# Mutations at the interface of a minibinder and benzene 1,2-dioxygenase

The starting design is a 74-residue helical minibinder that rests its second and third helices, with their adjoining loops, against a bacterial benzene 1,2-dioxygenase. It covers a target strand, the neighboring loops and part of a helix. All structures here are predicted, and every outcome is computed from them rather than measured.

Target sequence: MTIALETQVRVQNFIYAELRYLDDRDWDNWLSLFDEGVEFWVPAWDSEYETTTDPQSEMSLIFYSSRSGLEDRVFRIRTGLSAASTPLPRTCHIVSNIQITEASEGYGVTANWVSYAFRNGETTTFYGSYNYRILEDGSGFRIGAKKIIVMNDLIPTVLDIYNI

Starting binder sequence: PRSFKEIGEAENLTEEQVKIIVELGKKYVEYLLRIAPKGYSREFLAEEYLEGGAPGSDLLSEESKADLKAQILQ

Here is the predicted structure of the unmutated complex.
Amino acid sequence: MTIALETQVRVQNFIYAELRYLDDRDWDNWLSLFDEGVEFWVPAWDSEYETTTDPQSEMSLIFYSSRSGLEDRVFRIRTGLSAASTPLPRTCHIVSNIQITEASEGYGVTANWVSYAFRNGETTTFYGSYNYRILEDGSGFRIGAKKIIVMNDLIPTVLDIYNI
Amino acid sequence: PRSFKEIGEAENLTEEQVKIIVELGKKYVEYLLRIAPKGYSREFLAEEYLEGGAPGSDLLSEESKADLKAQILQ
């Protein structure tokens, strides 16, 4: 089924807003985009071609089954309790190749992403794909699931929300 | 550190669920040591796992995270 052009623009702008909030360190607006019951998932690779598929029994780099985990990460960033996030890097996220499909309660979205982070004189790069489940809420959208595939084989540092 | 059963009782988890959290934590530490060549310590990686990689990490108390870290590092 073809997604109406207006809906395509609205969904694309929603994805752009999420990433802008991250780069602007606008944590309150970033968190507000997520449903309370969001599934936020960064699986690990278990072979050359496959990531792990069951976050309850297989390894994940990050997995939360509600927004509370994202809130906890933001809290630690704001208070300086995360040594790995001090100082915060300057980040720039770019997203492209956005494809939108209808789903029973909203939209499925796939995309490619890259992030650049500068900290302590070094630039680090992460890249991969996103898989979103977008829920409609009145006239707006919320993120019901975000699966982030990190395509890097070696990562320069442990991941946090601002890198991905 | 408290036993898997004691942690489970404190966190309202089964002993088996606690065992899975610890086994996945050991895998996480070994995986990150391989793919993140900056020389992170095992202790730091176990802490990072309990902050976001563990199933239900956002529900675990700080006391239980300390016990789980000790179990992961054994």
């Amino acid at each position: 089924m073809t997604i109406a052009l207006e809906t395509q623009v609205r969904v694309q702008n929603f994805i752009y807003a999420e990433l802008r909030y991250l780069d602007d360190r606008d944590w309150d607006n970033w968190l507000s985009l997520f449903d309370e019951g969001v599934e936020f998932w960064v699986p690990a690779w278990d072979s050359e071609y496959e990531t792990t598929t069951d976050p309850q029994s297989e390894m994940s780099l990050i997995f939360y089954s509600s927004r509370s985990g994202l809130e906890d990460r933001v809290f630690r960033i704001r208070t300086g309790l995360s040594a790995a996030s001090t100082p915060l890097p300057r980040t720039c996220h770019i997203v492209s190749n956005i494809q939108i499909t209808e789903a029973s309660e909203g939209y499925g979205v796939t995309a490619n992403w890259v992030s650049y982070a500068f900290r302590n004189g070094e630039t680090t790069t992460f890249y991969g794909s996103y898989n979103y489940r977008i829920l409609e809420d009145g006239s707006g959208f919320r993120i019901g699931a975000k699966k982030i595939i990190v395509m890097n084989d070696l990562i320069p540092t442990v991941l946090d929300i601002y890198n991905i | 550190p408290r036993s898997f059963k004691e942690i489970g009782e404190a966190e309202n988890l089964t002993e088996e669920q606690v065992k899975i959290i610890v086994e996945l934590g050991k895998k996480y530490v070994e995986y990150l040591l391989r793919i993140a060549p900056k020389g992170y310590s095992r202790e730091f990686l176990a802490e990072e796992y309990l902050e976001g990689g563990a199933p239900g990490s956002d529900l675990l108390s700080e006391e239980s995270k300390a016990d789980l870290k000790a179990q992961i590092l054994q």

On binder helix 2, Leu24, Tyr28 and Tyr31 follow the target segment from Ser57 to Leu61, while Ile35 meets target Leu154 and Ile155. Binder Tyr40, Phe44 and Glu48 gather around target Val158. Farther along, binder Glu51 forms a salt bridge with target Arg76, binder Gly52 shares a backbone hydrogen bond with target Phe63, and binder Asp58 lies beside target Ser66 and Ser68. Each variant is made from and compared with the working design, the best design up to that point.

## 1. Pro37Thr

Binder Pro37, in the loop after helix 2, only grazes target Ile155. Replacing it with threonine has a strongly negative predicted effect. The variant cannot be placed reliably on the target. So slight a contact does not explain this, but proline's restricted backbone may hold the loop in a shape that positions its neighbors.

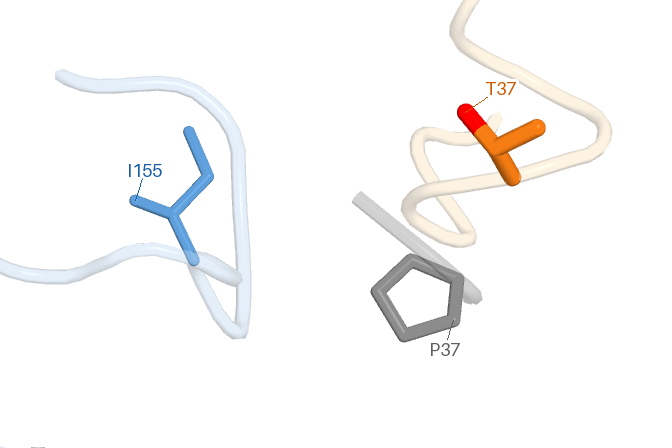
Pro37Thr is overlaid on the earlier design's pose near target Ile155, with the old side chain gray, the new one orange and the target blue. These views use one predicted model apiece and draw its polar contacts as dashes; the description keeps to bonds found in a majority of the models.

## 2. Tyr31Met

Methionine replaces Tyr31 of binder helix 2, which lies against target Ala44, Met59 and Leu61 and hydrogen-bonds to the backbone of target Trp45. The predicted effect is negative. Of these partners, only Met59 remains. Methionine is hydrophobic but has neither a broad ring nor a hydroxyl, so it probably fills and anchors this site less well.

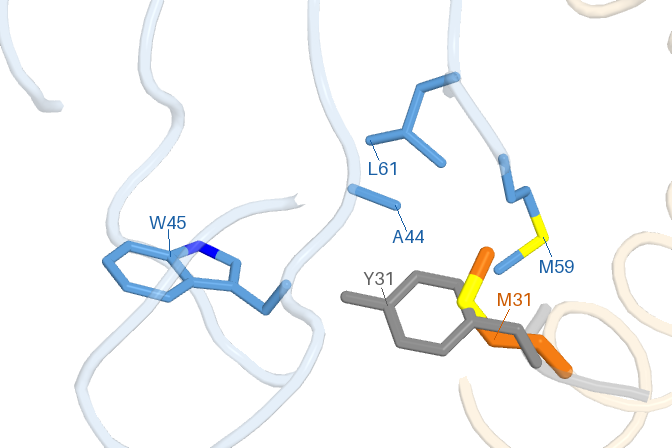
Tyr31Met is shown with target Ala44, Trp45, Met59 and Leu61.

## 3. Leu24Ala

Leu24, earlier in binder helix 2, rests against target Ser57 and Glu58. Shortening it to alanine is predicted to be neutral, and the working design keeps leucine. Alanine only brushes target Glu58 and Met59, while binder Ile20 now meets target Ser57. The leucine contacts appear dispensable, perhaps because this neighbor partly compensates.

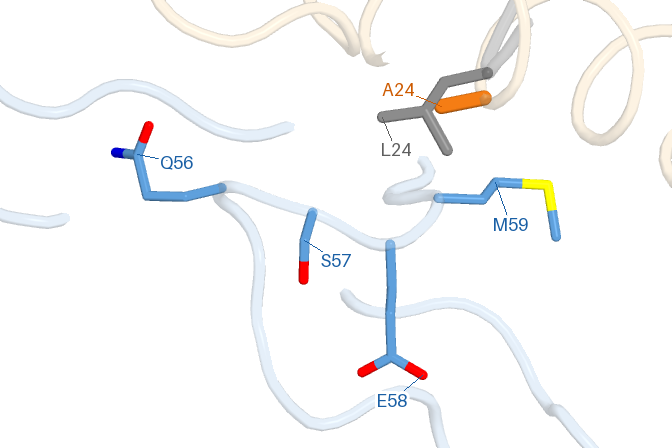
Leu24Ala is shown beside target Gln56, Ser57, Glu58 and Met59.

## 4. Glu48Ile

Glu48 in binder helix 3, which contacts target Val158, becomes isoleucine. This mutation has a negative predicted effect. Isoleucine also touches Val158, so the contacts offer no explanation. Losing the charge, or placing a beta-branched residue in a helix, may be responsible.

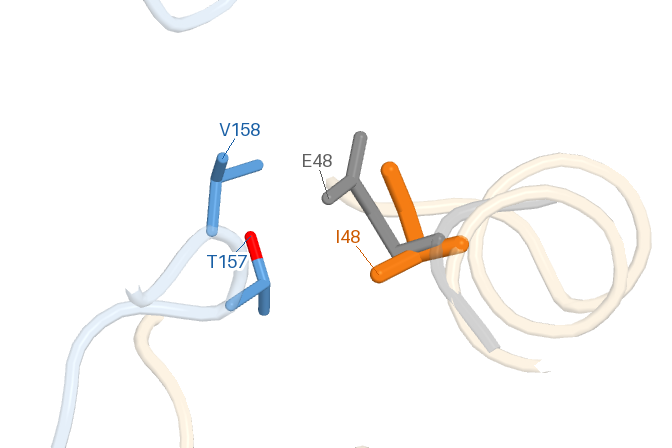
Glu48Ile appears with target Thr157 and Val158.

## 5. Asp58Glu

Binder Asp58, in the loop after helix 3, touches target Tyr64 and Gly69 and hydrogen-bonds to target Ser66 and Ser68. Glutamate lengthens it by a methylene group. The predicted effect is positive, and this variant becomes the working design.

Binder Glu58 stays against Tyr64 and Gly69 but now hydrogen-bonds to the target's Ser65 side chain and the backbone of Ser65 and Ser66. The extra reach plausibly brings the carboxylate to backbone amides, which are good partners for an anion. The gain comes despite loss of the salt bridge from binder Glu51 to target Arg76 and the contact of binder Phe44 with target Ala84.

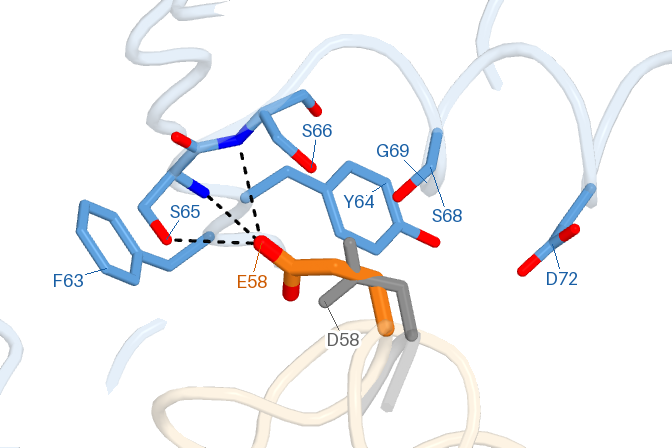
Asp58Glu is shown among target residues including Tyr64, Ser65, Ser66, Ser68 and Gly69.

## 6. Lys38Glu

This mutation reverses the charge of binder loop residue Lys38, which touches target Pro156 in the starting design but has no consistent partner in the working design. The predicted effect is neutral, and lysine stays. Glutamate finds no lasting contact either, suggesting that charge here matters little to the interface.

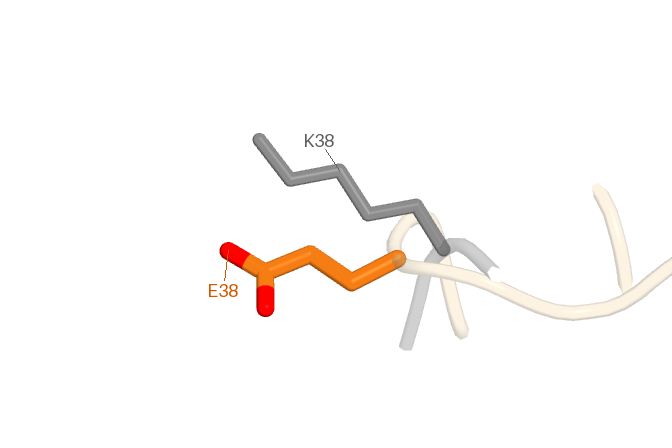
Lys38Glu is shown with no target residue near enough to draw.

## 7. Leu24Gly

Glycine removes the side chain of binder Leu24, which still lies against target Ser57 and Glu58. Here the predicted effect is negative. Gly24 makes only glancing contact with target Met59, and binder Ile20 again reaches target Ser57. Because alanine gives up similar contacts without a penalty, the likelier cause is glycine's flexibility, which tends to destabilize helices.

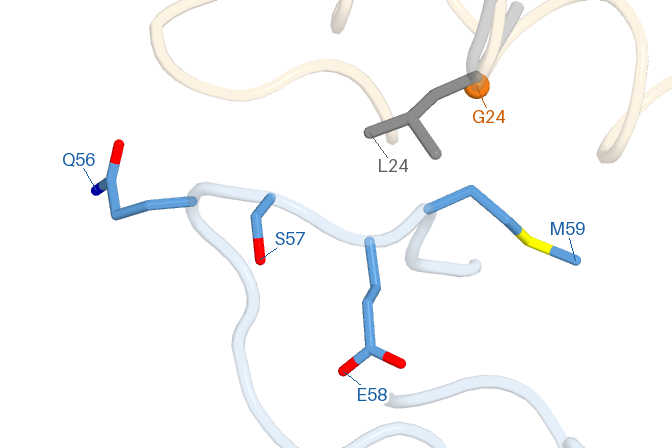
Leu24Gly appears beside target Gln56, Ser57, Glu58 and Met59.

## 8. Glu58Pro

Proline takes the place of binder Glu58, which contacts target Tyr64 and Gly69 and hydrogen-bonds with target Ser65 and Ser66. The result is a negative predicted effect. Pro58 retains only Tyr64. Its ring cannot reproduce the carboxylate's hydrogen bonds, which probably accounts for the decline, and it may also constrain the loop unfavorably.

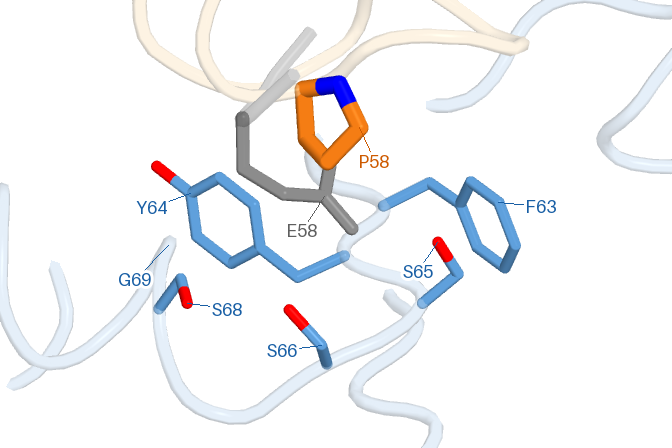
Glu58Pro is shown with target residues including Tyr64, Ser65, Ser66 and Gly69.

## 9. Gly52Lys

Gly52 in binder helix 3 engages target Phe63 through a hydrogen bond between their backbones. Introducing lysine has a positive predicted effect, and the mutation joins Asp58Glu in the working design.

Lys52 preserves that bond, lies along target Ile62 and Arg73, hydrogen-bonds to the backbone of target Leu159 and forms a salt bridge with target Asp160. It seems to fill unused space and deliver its charge to suitable partners, outweighing the nearby like charge of Arg73. Elsewhere, binder Glu51 and Glu62 gain salt bridges to target Arg76, and binder Phe44 regains target Ala84.

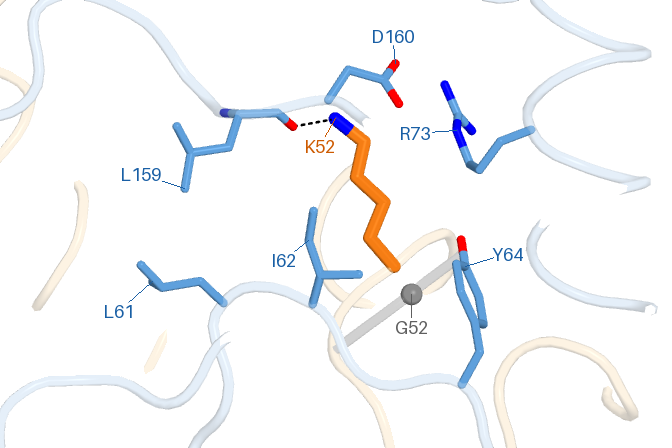
Gly52Lys is shown among target residues including Ile62, Arg73, Leu159 and Asp160.

## 10. Gly53Ala

The next residue in binder helix 3, Gly53, skims the target from Ser60 to Phe63. With alanine there, the predicted effect is neutral, so glycine is retained. The added methyl group meets target Leu61. There appears to be room for it, but an extra contact need not improve predicted binding.

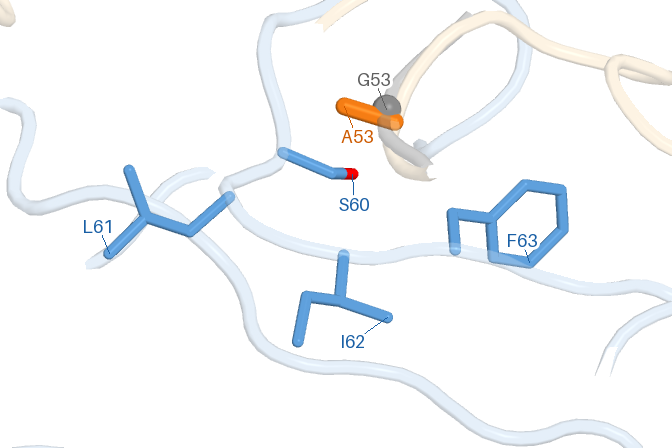
Gly53Ala appears with target Ser60, Leu61, Ile62 and Phe63.

## 11. Glu48Gln

Binder Glu48, now only in marginal contact with target Ala84, Val158 and Leu159, becomes its uncharged counterpart, glutamine. The predicted effect is strongly negative. No dependable bound arrangement emerges, which those faint contacts do not explain. Since isoleucine is also unfavorable, the negative charge may matter, possibly within the binder itself.

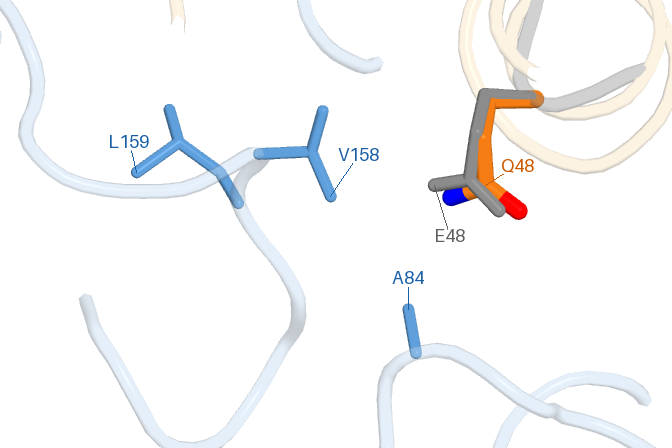
Glu48Gln is overlaid on the earlier design's pose near target Ala84, Val158 and Leu159.

## 12. Tyr40Phe

Tyr40, in the binder loop between helices 2 and 3, leans on target Val158 and hydrogen-bonds to its backbone. Phenylalanine removes the hydroxyl, with a negative predicted effect. The ring contacts target Thr157 and Val158, but the hydrogen bond is gone. Binder Tyr31 also loses target Ala44 and Trp45, and binder Ala36 loses target Ile155, suggesting that the hydroxyl helps seat a wider region.

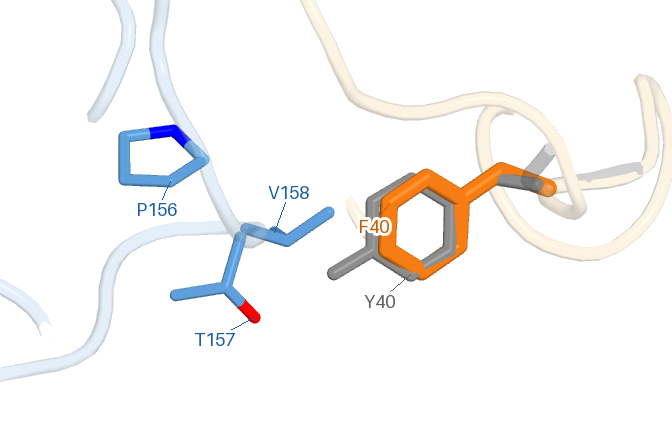
Tyr40Phe is shown against target Pro156, Thr157 and Val158.

## 13. Tyr31Asn

Small, polar asparagine replaces binder Tyr31, which spans target Ala44, Met59 and Leu61 and bonds to the backbone of target Trp45. A strongly negative predicted effect follows. Asn31 touches only Met59, and binder Tyr40 loses its hydrogen bond to target Val158. Asparagine is probably too short to reach Trp45 and lacks even the hydrophobic surface that methionine offers.

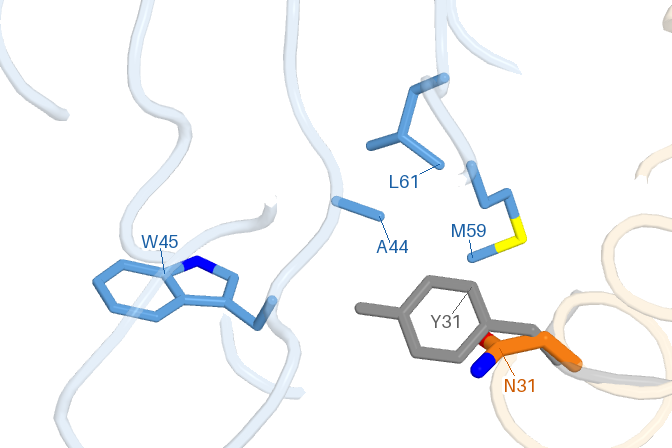
Tyr31Asn appears with target Ala44, Trp45, Met59 and Leu61.

## 14. Tyr28Phe

Tyr28 of binder helix 2 covers target Met59 and Leu61. When it becomes phenylalanine, the predicted effect is negative. Both contacts persist, although binder Phe44 loses touch with target Val158. The hydroxyl seems to matter, but the local contacts do not reveal why.

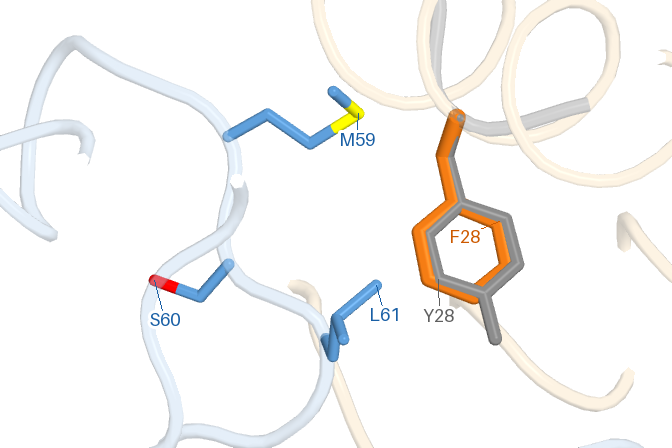
Tyr28Phe is shown beside target Met59, Ser60 and Leu61.

## 15. Tyr40Trp

Tryptophan puts a larger ring in place of binder Tyr40, which touches target Val158 and bonds to its backbone. Its predicted effect is negative. Like phenylalanine, it contacts target Thr157 and Val158 without the hydrogen bond, and binder Tyr31 again loses its bond to target Trp45. Aromatic bulk apparently cannot substitute for a well-placed hydroxyl.

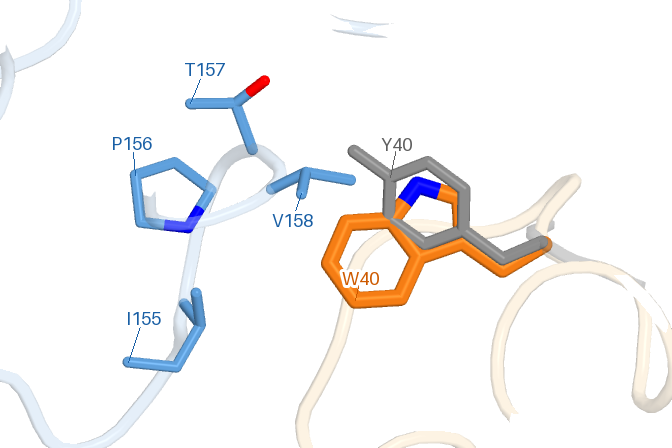
Tyr40Trp appears with target Ile155, Pro156, Thr157 and Val158.

## 16. Ile35Trp

Ile35, at the end of binder helix 2, nestles against target Leu154 and Ile155 and shares a backbone hydrogen bond with the latter. Changing it to tryptophan gives a negative predicted effect. Trp35 keeps only Leu154, and binder Tyr31 loses target Ala44 and Trp45. The loss of a backbone bond suggests that the bulky ring pushes this end of the helix out of position.

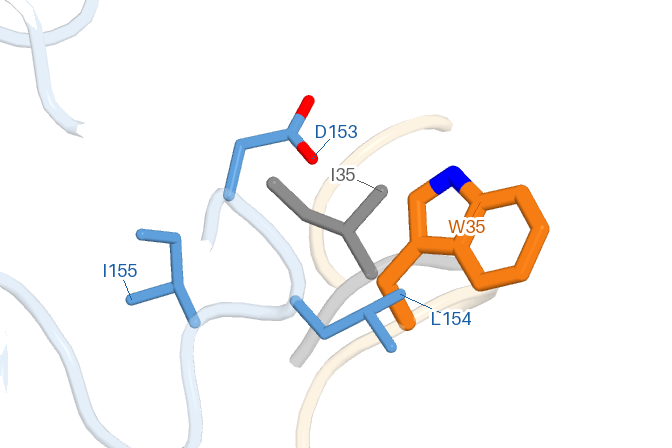
Ile35Trp is shown with target Asp153, Leu154 and Ile155.

## 17. Lys52Arg

Arginine replaces binder Lys52, which contacts target Ile62 and Arg73, bonds to the target backbone at Phe63 and Leu159, and pairs with target Asp160. The predicted effect is strongly negative.

Arg52 keeps most of these interactions but no longer rests against Arg73, whose like charge remains close. Binder Tyr31 loses its bond to target Trp45, while binder Ala36 and Phe44 lose target Ile155 and Val158, respectively. The larger guanidinium group may shift the binder, though the local contacts alone do not explain so large a decline.

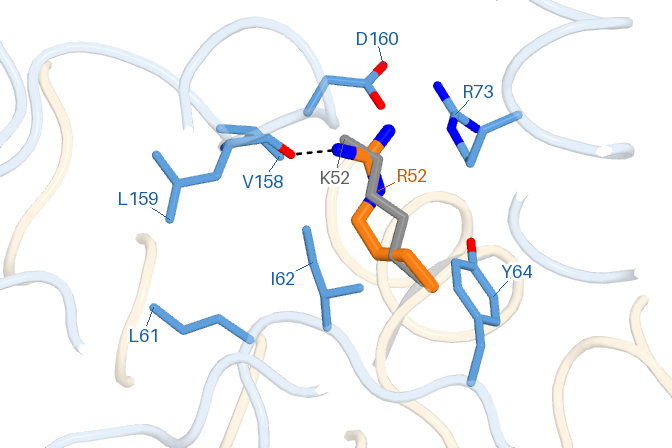
Lys52Arg is shown among target residues including Ile62, Arg73, Val158, Leu159 and Asp160.

## The final design and what the target favors

The best design overall is Asp58Glu+Gly52Lys. Relative to the start, its predicted effect is strongly positive, and its interface is modelled with confidence.

Final binder sequence: PRSFKEIGEAENLTEEQVKIIVELGKKYVEYLLRIAPKGYSREFLAEEYLEKGAPGSELLSEESKADLKAQILQ

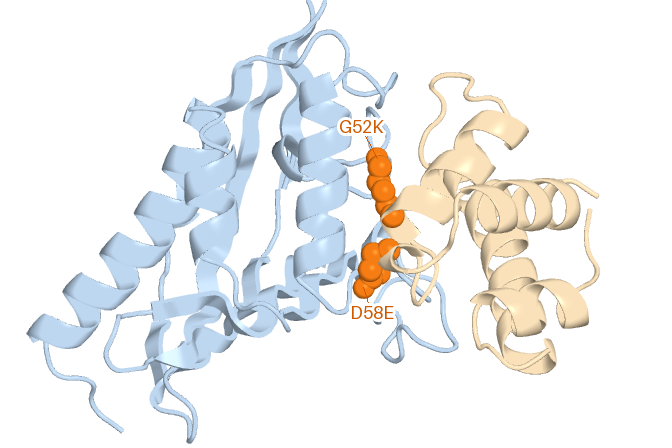
The final complex shows the target in pale blue and the binder in pale orange, with the side chains from Asp58Glu+Gly52Lys as orange spheres.

The predictions favor hydrophobic contact secured by hydrogen bonds to the target backbone. Binder positions 28 and 31 favor tyrosine over target Met59 and Leu61, with Tyr31 also reaching target Trp45. Isoleucine at binder position 35 suits target Leu154 and Ile155, and tyrosine at 40 supplies both a ring and a hydroxyl for target Val158. The charged sites depend on shape as well as sign: lysine at binder position 52 reaches target Leu159 and Asp160, and glutamate at 58 engages the target loop around Ser65.

The predictions also favor keeping binder Pro37 and Glu48, despite their sparse contacts. Alanine at binder position 24 or 53 and glutamate at 38 are tolerated without benefit. The binder changes they disfavor are glycine at 24, tryptophan at 35, arginine at 52, proline at 58 and every tested replacement of an interface tyrosine, even by another aromatic residue.